# A nanobody against an SCP2 domain, mutation by mutation

The surface covered by this nanobody combined helices and strands, with hydrophobic side chains bordered by glutamates. It belonged to an SCP2 domain-containing protein from an Acidimicrobiia bacterium. All structures and effects on binding were computed rather than measured.

Target: MRDPQYRRGLVLEYLSDEWIQEADAALEASGLRAPDGERFAVEQRVGEVVFHMVFDSSGVSVRTGAASDPAVVFCQSWDTAVAIAQGEQSAEEAVLNGEITFEGDPMALLSHRRLLAHAEDVFADVRARTAWDT

Starting nanobody: QVQLQESGGGLVQAGGSLRLSCAASGSISSNAAMGWYRQAPGKEREFVAAIFSSGRTNYADSVKGRFTISRDNAKNTVYLQMNSLKPEDTAVYYCAVAQGRYFPTQYWGQGTQVTVSS

Backbone model:
């Protein structure tokens, strides 16, 4: 057994299955949900990794794989995604530089901007335990 | 809830200059990025230039040294100074604004025609 002060949490590789499971658990614990009668999905394609989030009145989830009816799909390279997640580049810069592309209806995200911002805040603990080996 | 209004397009002879303006109004973030894209007939929309909230800029290789982007934060207005214009610069120029940290949205203006004649 190591030093008793050793943290019991494991370092998670970014966007691994374990990372996605921890992010999903954090979203479930947060109690975030969309207003009644609303449902939308956001898909992320990061290099070879595909995952999606679903927002509805029962909560917010994240799963590996493509969404069946995404409102928006974001596409970016692994390096771009890591740089943004580490705060080395902003997503706004990456979009205007063409490093992030998207498909679908971005207007669907405008009415949900506060919910999306709260979902970003929920990931802070998972990011603190993330390995960024690129 | 961001509205973008471009102005300054028109017809100009090769070698000439134009200055485009885009005023942004509505719920615009202090961290928003602003820029310009263009689309020639039968072509895909392409990146031209961007200016970030930090003041950093980025340019497509085809316009470096000829075009200059700037912004006036007090007016939420972005400018594109286009010098040494060529016929291949003929396009509809679109103002673009991006905001949102992990779920960015991108807003487009209606576009302004730039035509460069030989």
């Amino acid at each position: 057994m190591r030093d008793p002060q050793y943290r019991r949490g494991l370092v998670l590789e970014y966007l691994s299955d374990e990372w996605i499971q921890e992010a999903d658990a954090a979203l479930e614990a947060s109690g975030l949900r969309a207003p009644d009668g609303e449902r939308f999905a956001v898909e992320q394609r990061v290099g070879e990794v595909v995952f999606h989030m679903v927002f509805d009145s029962s909560g917010v989830s994240v799963r590996t794989g493509a969404a069946s009816d995404p409102a928006v799909v974001f596409c970016q390279s692994w390096d771009t995604a890591v740089a943004i997640a580490q705060g080395e580049q902003s997503a706004e810069e990456a979009v205007l530089n063409g490093e992030i592309t998207f498909e679908g209806d971005p207007m669907a995200l405008l009415s949900h901007r506060r919910l999306l911002a709260h979902a970003e805040d929920v990931f802070a603990d998972v990011r603190a335990r993330t390995a960024w080996d690129t | 809830q961001v509205q973008l209004q471009e102005s300054g397009g028109g017809l100009v002879q090769a070698g000439g200059s134009l200055r485009l303006s885009c005023a942004a109004s509505g719920s615009i973030s202090s961290n928003a990025a602003m820029g310009w894209y263009r689309q020639a007939p039968g072509k895909e929309r392409e990146f031209v230039a961007a200016i970030f909230s930090s003041g950093r800029t980025n340019y497509a290789d085809s316009v470096k040294g000829r075009f200059t982007i700037s912004r006036d934060n007090a007016k939420n207005t972005v400018y594109l100074q286009m010098n040494s214009l060529k016929p291949e610069d003929t396009a509809v120029y679109y103002c673009a604004v991006a905001q949102g940290r992990y779920f960015p949205t991108q807003y487009w203006g209606q576009g302004t025609q730039v035509t460069v004649s030989s």

Numbering is sequential along each chain and follows no antibody scheme. Every mutation was in the nanobody, and each design was built on and compared with the reference, meaning the best design so far.

## CDR3 and the neighbouring CDR2

P104V came out far behind the starting design in the prediction. The CDR3 proline had rested against target F74, A91 and V95, and the valine variant could not be placed reliably. Valine is also hydrophobic, so proline's ring shape or backbone restraint probably mattered.

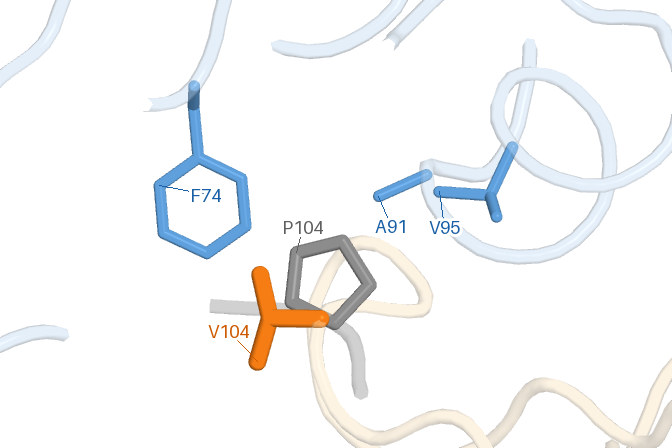
P104V laid onto the earlier pose, with the old side chain gray, the new one orange, and target F74, A91 and V95 blue. In every panel, a dashed line is a polar contact in that particular model; some don't hold up in repeat predictions, and the text doesn't count them.

F52M+N58V+A98V was predicted to bind worse. In CDR2, methionine kept the phenylalanine's contact with target E93, but V58 lost the asparagine's hydrogen bond to target N97. In CDR3, V98 met target E92, V95 and L96, as alanine had. The missing hydrogen bond may have contributed, though no mutation was tested alone.

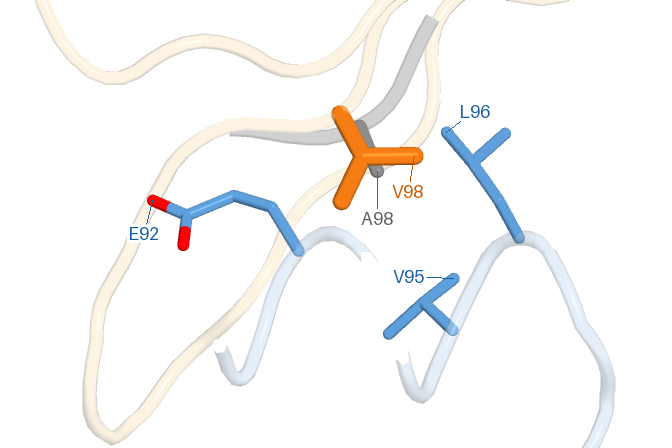
A98V beside target E92, V95 and L96.

At the same positions, F52H+N58H+A98I also fell behind in the prediction. The original residues had reached target E93, N97 and the patch around L96, but no dependable pose emerged to show what the histidines or the bulkier isoleucine did there.

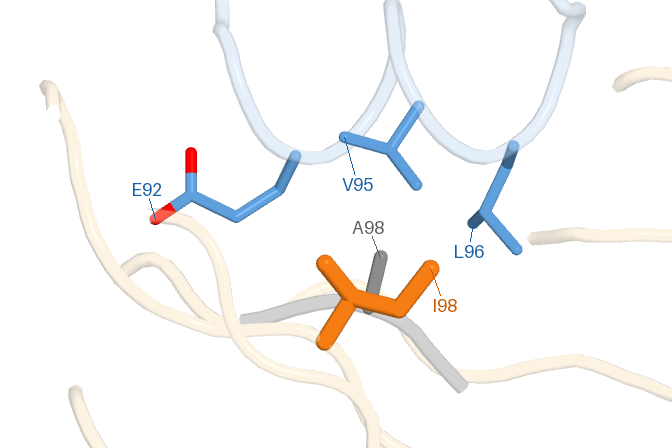
A98I with target E92, V95 and L96.

A96G, at the base of CDR3, was predicted to bind far worse. The alanine had only grazed target L96, so contacts did not explain the result, and the variant's placement was uncertain. Glycine may have loosened the loop's footing.

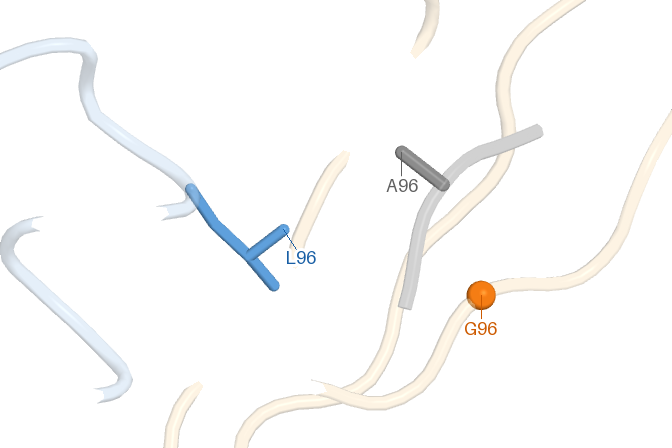
The nanobody's A96G near target L96.

## The middle of CDR3

With A98I+Q99N+F103N, the design came out far behind in the prediction. Nanobody A98 had sat against target E92, V95 and L96, and Q99 had brushed E92. F103 had nestled among target V42, M53, F74, L116 and E120, with a backbone hydrogen bond to E120. No trustworthy complex resulted. A small polar asparagine plausibly suited that largely hydrophobic pocket poorly, although its effect was not isolated.

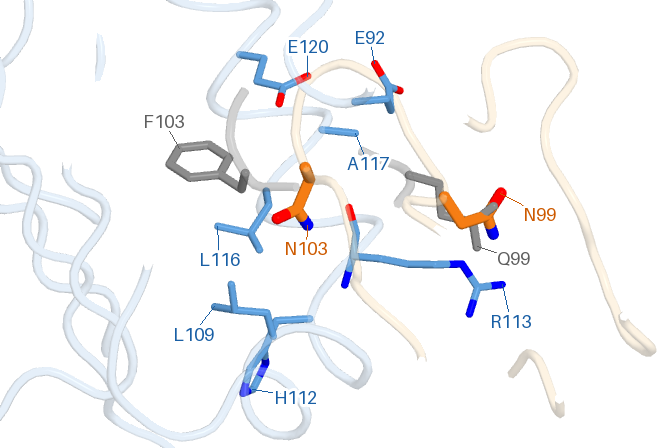
F103N and Q99N laid onto the earlier pose, near target E92, L109, L116 and E120.

G100S+T105I+Y107N was predicted to bind much worse. The glycine's backbone had hydrogen-bonded to target E92, while T105 and Y107 had leaned on target L110. The new arrangement was unresolved, leaving crowding at position 100 and disturbed packing around L110 as possibilities.

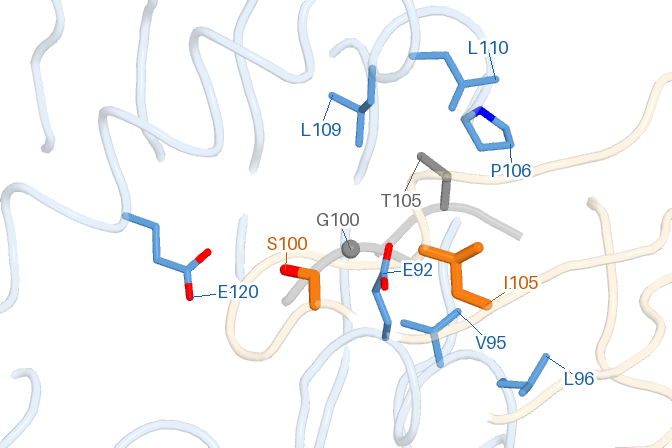
T105I and G100S among target E92, V95, L109 and L110.

R101N came out behind in the prediction. Arginine had only skimmed target I84, A91, E92 and E120, whereas asparagine lay against E120 and hydrogen-bonded to it through backbone and side chain. Elsewhere, target L110 lost nanobody T105 and gained Q1. These contacts did not readily explain the decline.

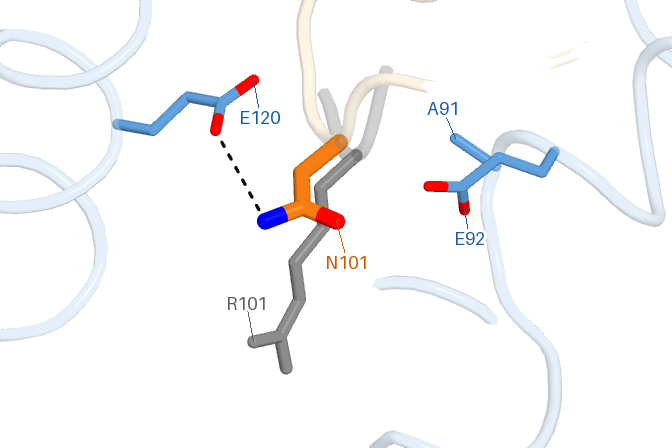
R101N beside target A91, E92 and E120.

The prediction put G100E+F103S+Y107F far behind. The replaced residues had engaged target E92, the F74 pocket and L110, respectively, and the variant found no convincing binding position. A glutamate near target E92 could have been repelled, and serine could have left the pocket unfilled.

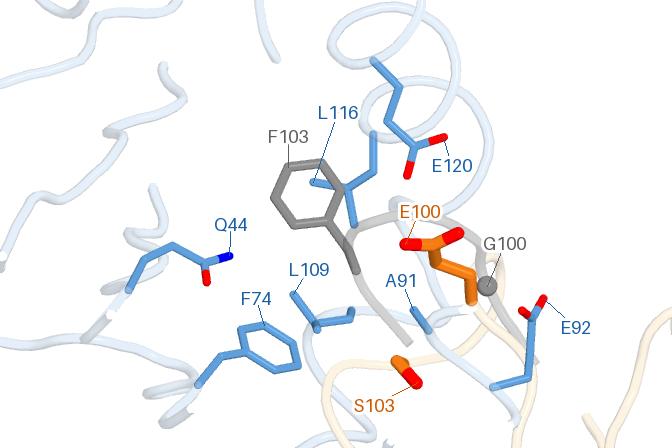
F103S and G100E laid onto the earlier pose, with target F74, E92, L116 and E120.

Y102H was predicted to bind better and became the reference. Tyrosine had contacted target I84, E120 and R127, with a backbone hydrogen bond to E120. The smaller histidine settled against target A117 and E120. Nanobody F103 also lost its backbone bond to E120, and Q106 lost contact with target L96, so the contacts offered no clear reason for the gain.

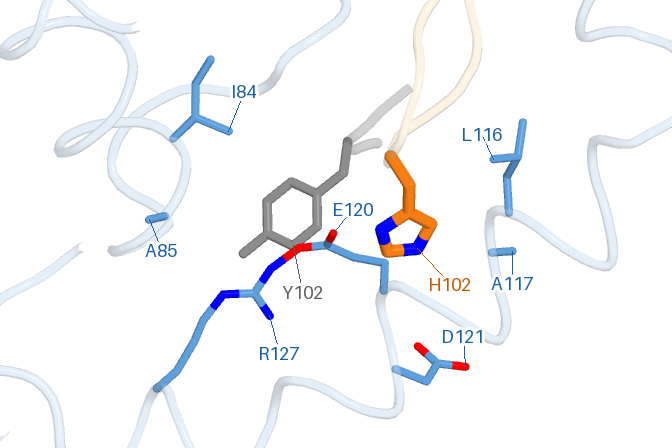
Y102H among target I84, A117, E120 and R127.

## CDR1 and CDR3 around target F74, V95 and L96

Added to Y102H, A33S+F103L+P104A came out far behind in the prediction. A33 in CDR1 had touched target E92 and L96. F103 had lain against target V42, F74 and L116, and P104 against F74, A91 and V95. The variant could not be positioned with confidence. Leucine and alanine are both nonpolar, hinting that shape mattered too, though A33S may have shared the blame.

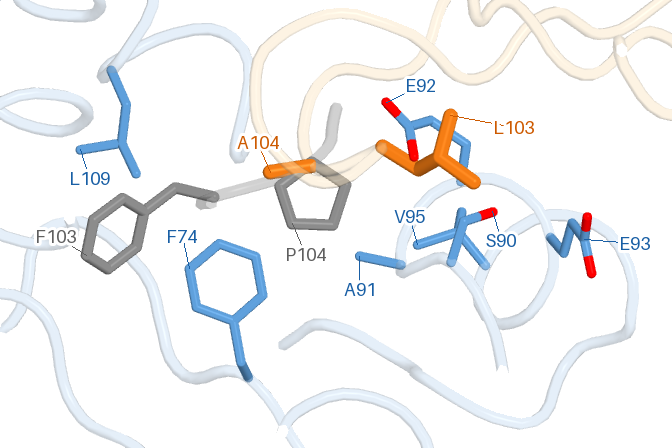
F103L and P104A laid onto the earlier pose, near target F74, A91, V95 and L109.

Q106M came out ahead in the prediction and joined Y102H in the reference. Glutamine had been touching target V95, while methionine reached both V95 and L96. A flexible nonpolar side chain probably matched these hydrophobic residues better than an amide did.

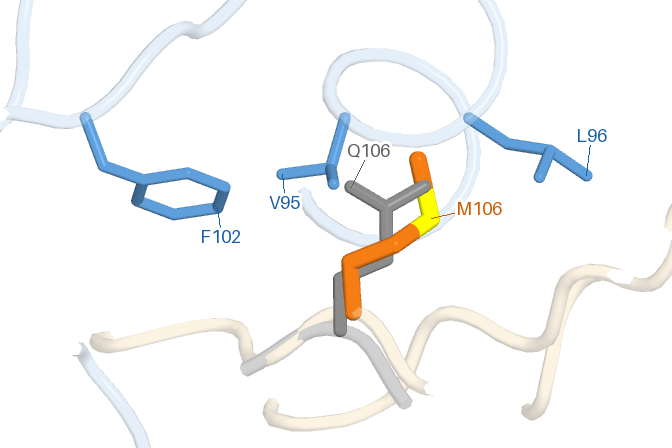
Q106M beside target V95, L96 and F102.

A98P+H102W+F103Y was predicted to bind better, and all three mutations were carried forward alongside M106. Proline kept alanine's contacts with target E92, V95 and L96. Where histidine had been resting on target E120, tryptophan spanned I84, A85, E120 and R127. Y103 retained target F74 and L116, gave up V42 and L109, and hydrogen-bonded to E120, as might suit a hydrophobic pocket with an acidic rim.

The pose also shifted. Framework residues Y37, E44 and F47 gained contacts with target F102, E103 and L96, respectively. Nanobody A33 drew back from target E92 and L96, and Y37 lost its hydrogen bond to the L96 backbone. No single mutation could be credited.

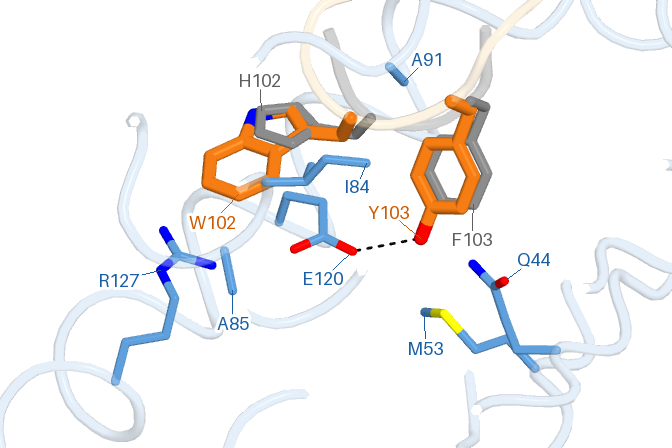
F103Y and H102W among target M53, I84, A85, E120 and R127.

Against this reference, A33R+G35E+P104S was predicted to bind far worse. A33 and G35 in CDR1 had lain just within reach of target L96, while P104 had fitted against target F74, A91, V95 and I100. No reliable pose was found. Large charged residues beside a leucine may have hurt, and losing the proline had already proved costly on its own.

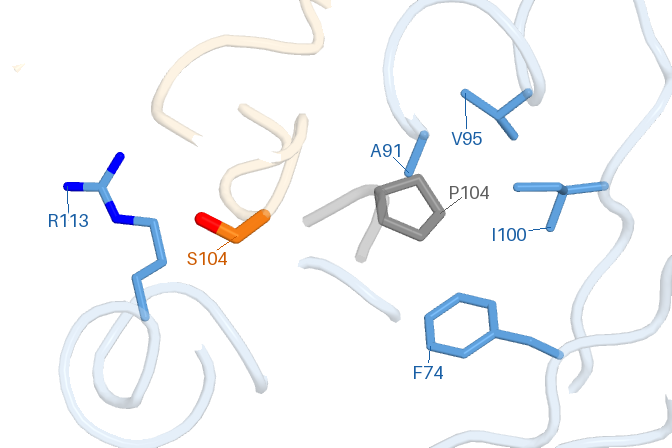
P104S laid onto the earlier pose, with target F74, A91, V95 and I100.

P98A+G100T+Y103R landed far behind in the prediction. P98 had covered target E92, V95 and L96, G100 had bonded to E92 through its backbone, and Y103 had occupied the F74 pocket. The variant's geometry remained uncertain. Since alanine had served at position 98 earlier, the loss of the glycine or the aromatic ring seemed the likelier cause.

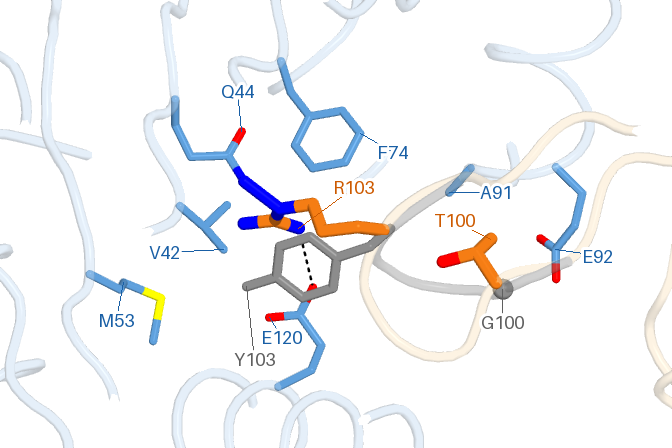
Y103R and G100T near target V42, F74, E92 and E120.

M106R was predicted to bind much worse. In the shifted reference, methionine had lain against target P106. Arginine instead contacted target V95 and F102 and hydrogen-bonded to the V95 backbone. Nanobody Y37, F52 and N58 regained their starting contacts, while Y37, E44 and R56 lost those with target F102, E103 and N97, respectively. A charge on this hydrophobic patch, or the accompanying rearrangement, may have outweighed the new hydrogen bonds.

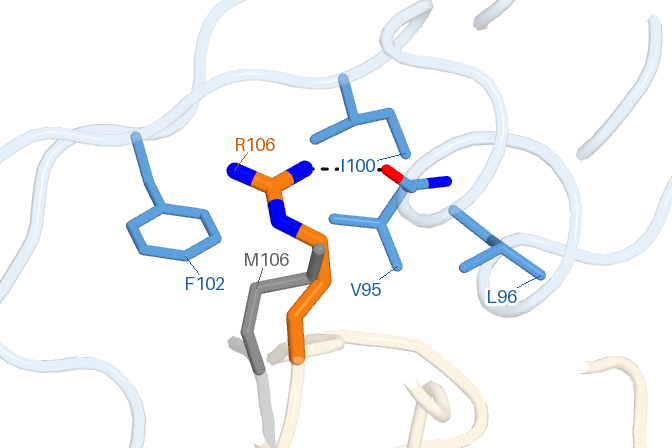
M106R with the old binder laid onto the new pose, beside target V95, L96, I100 and F102.

## The whole interface

The best design carried A98P+Y102W+F103Y+Q106M. It had a confidently modelled interface and was predicted to bind far better than the start.

Final nanobody: QVQLQESGGGLVQAGGSLRLSCAASGSISSNAAMGWYRQAPGKEREFVAAIFSSGRTNYADSVKGRFTISRDNAKNTVYLQMNSLKPEDTAVYYCAVPQGRWYPTMYWGQGTQVTVSS

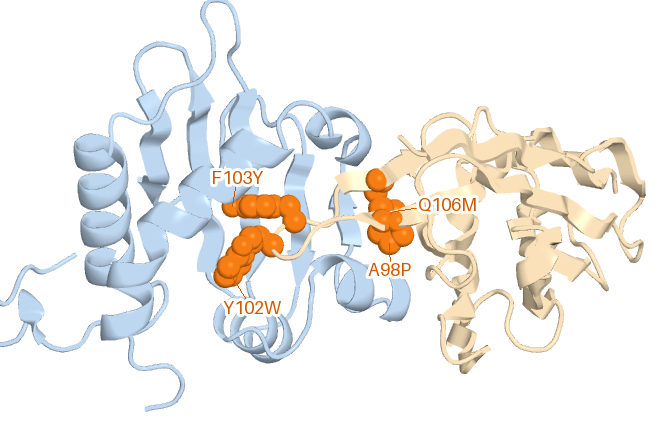
The final complex, with the target pale blue, the nanobody pale orange, and side chains that differ from the start as orange spheres.

The predictions favored an interface carried by CDR3. At its centre were an aromatic residue at nanobody position 103, facing target F74, L116 and E120, and proline at 104, against target F74, A91 and V95. Methionine was preferred to glutamine or arginine at 106. Position 102 accepted different rings, with tryptophan faring best in combination with P98 and Y103. The best design kept A96, G100 and R101, along with T105 and Y107 over target L110, while CDR2 and the framework covered target L96, N97 and F102.

The predictions disfavored replacing P104, removing the side chain at 96 or putting arginine at 106. On weaker evidence from combined mutations, they also argued against non-aromatic residues at 103, a side chain at 100, and charged CDR1 residues beside target L96.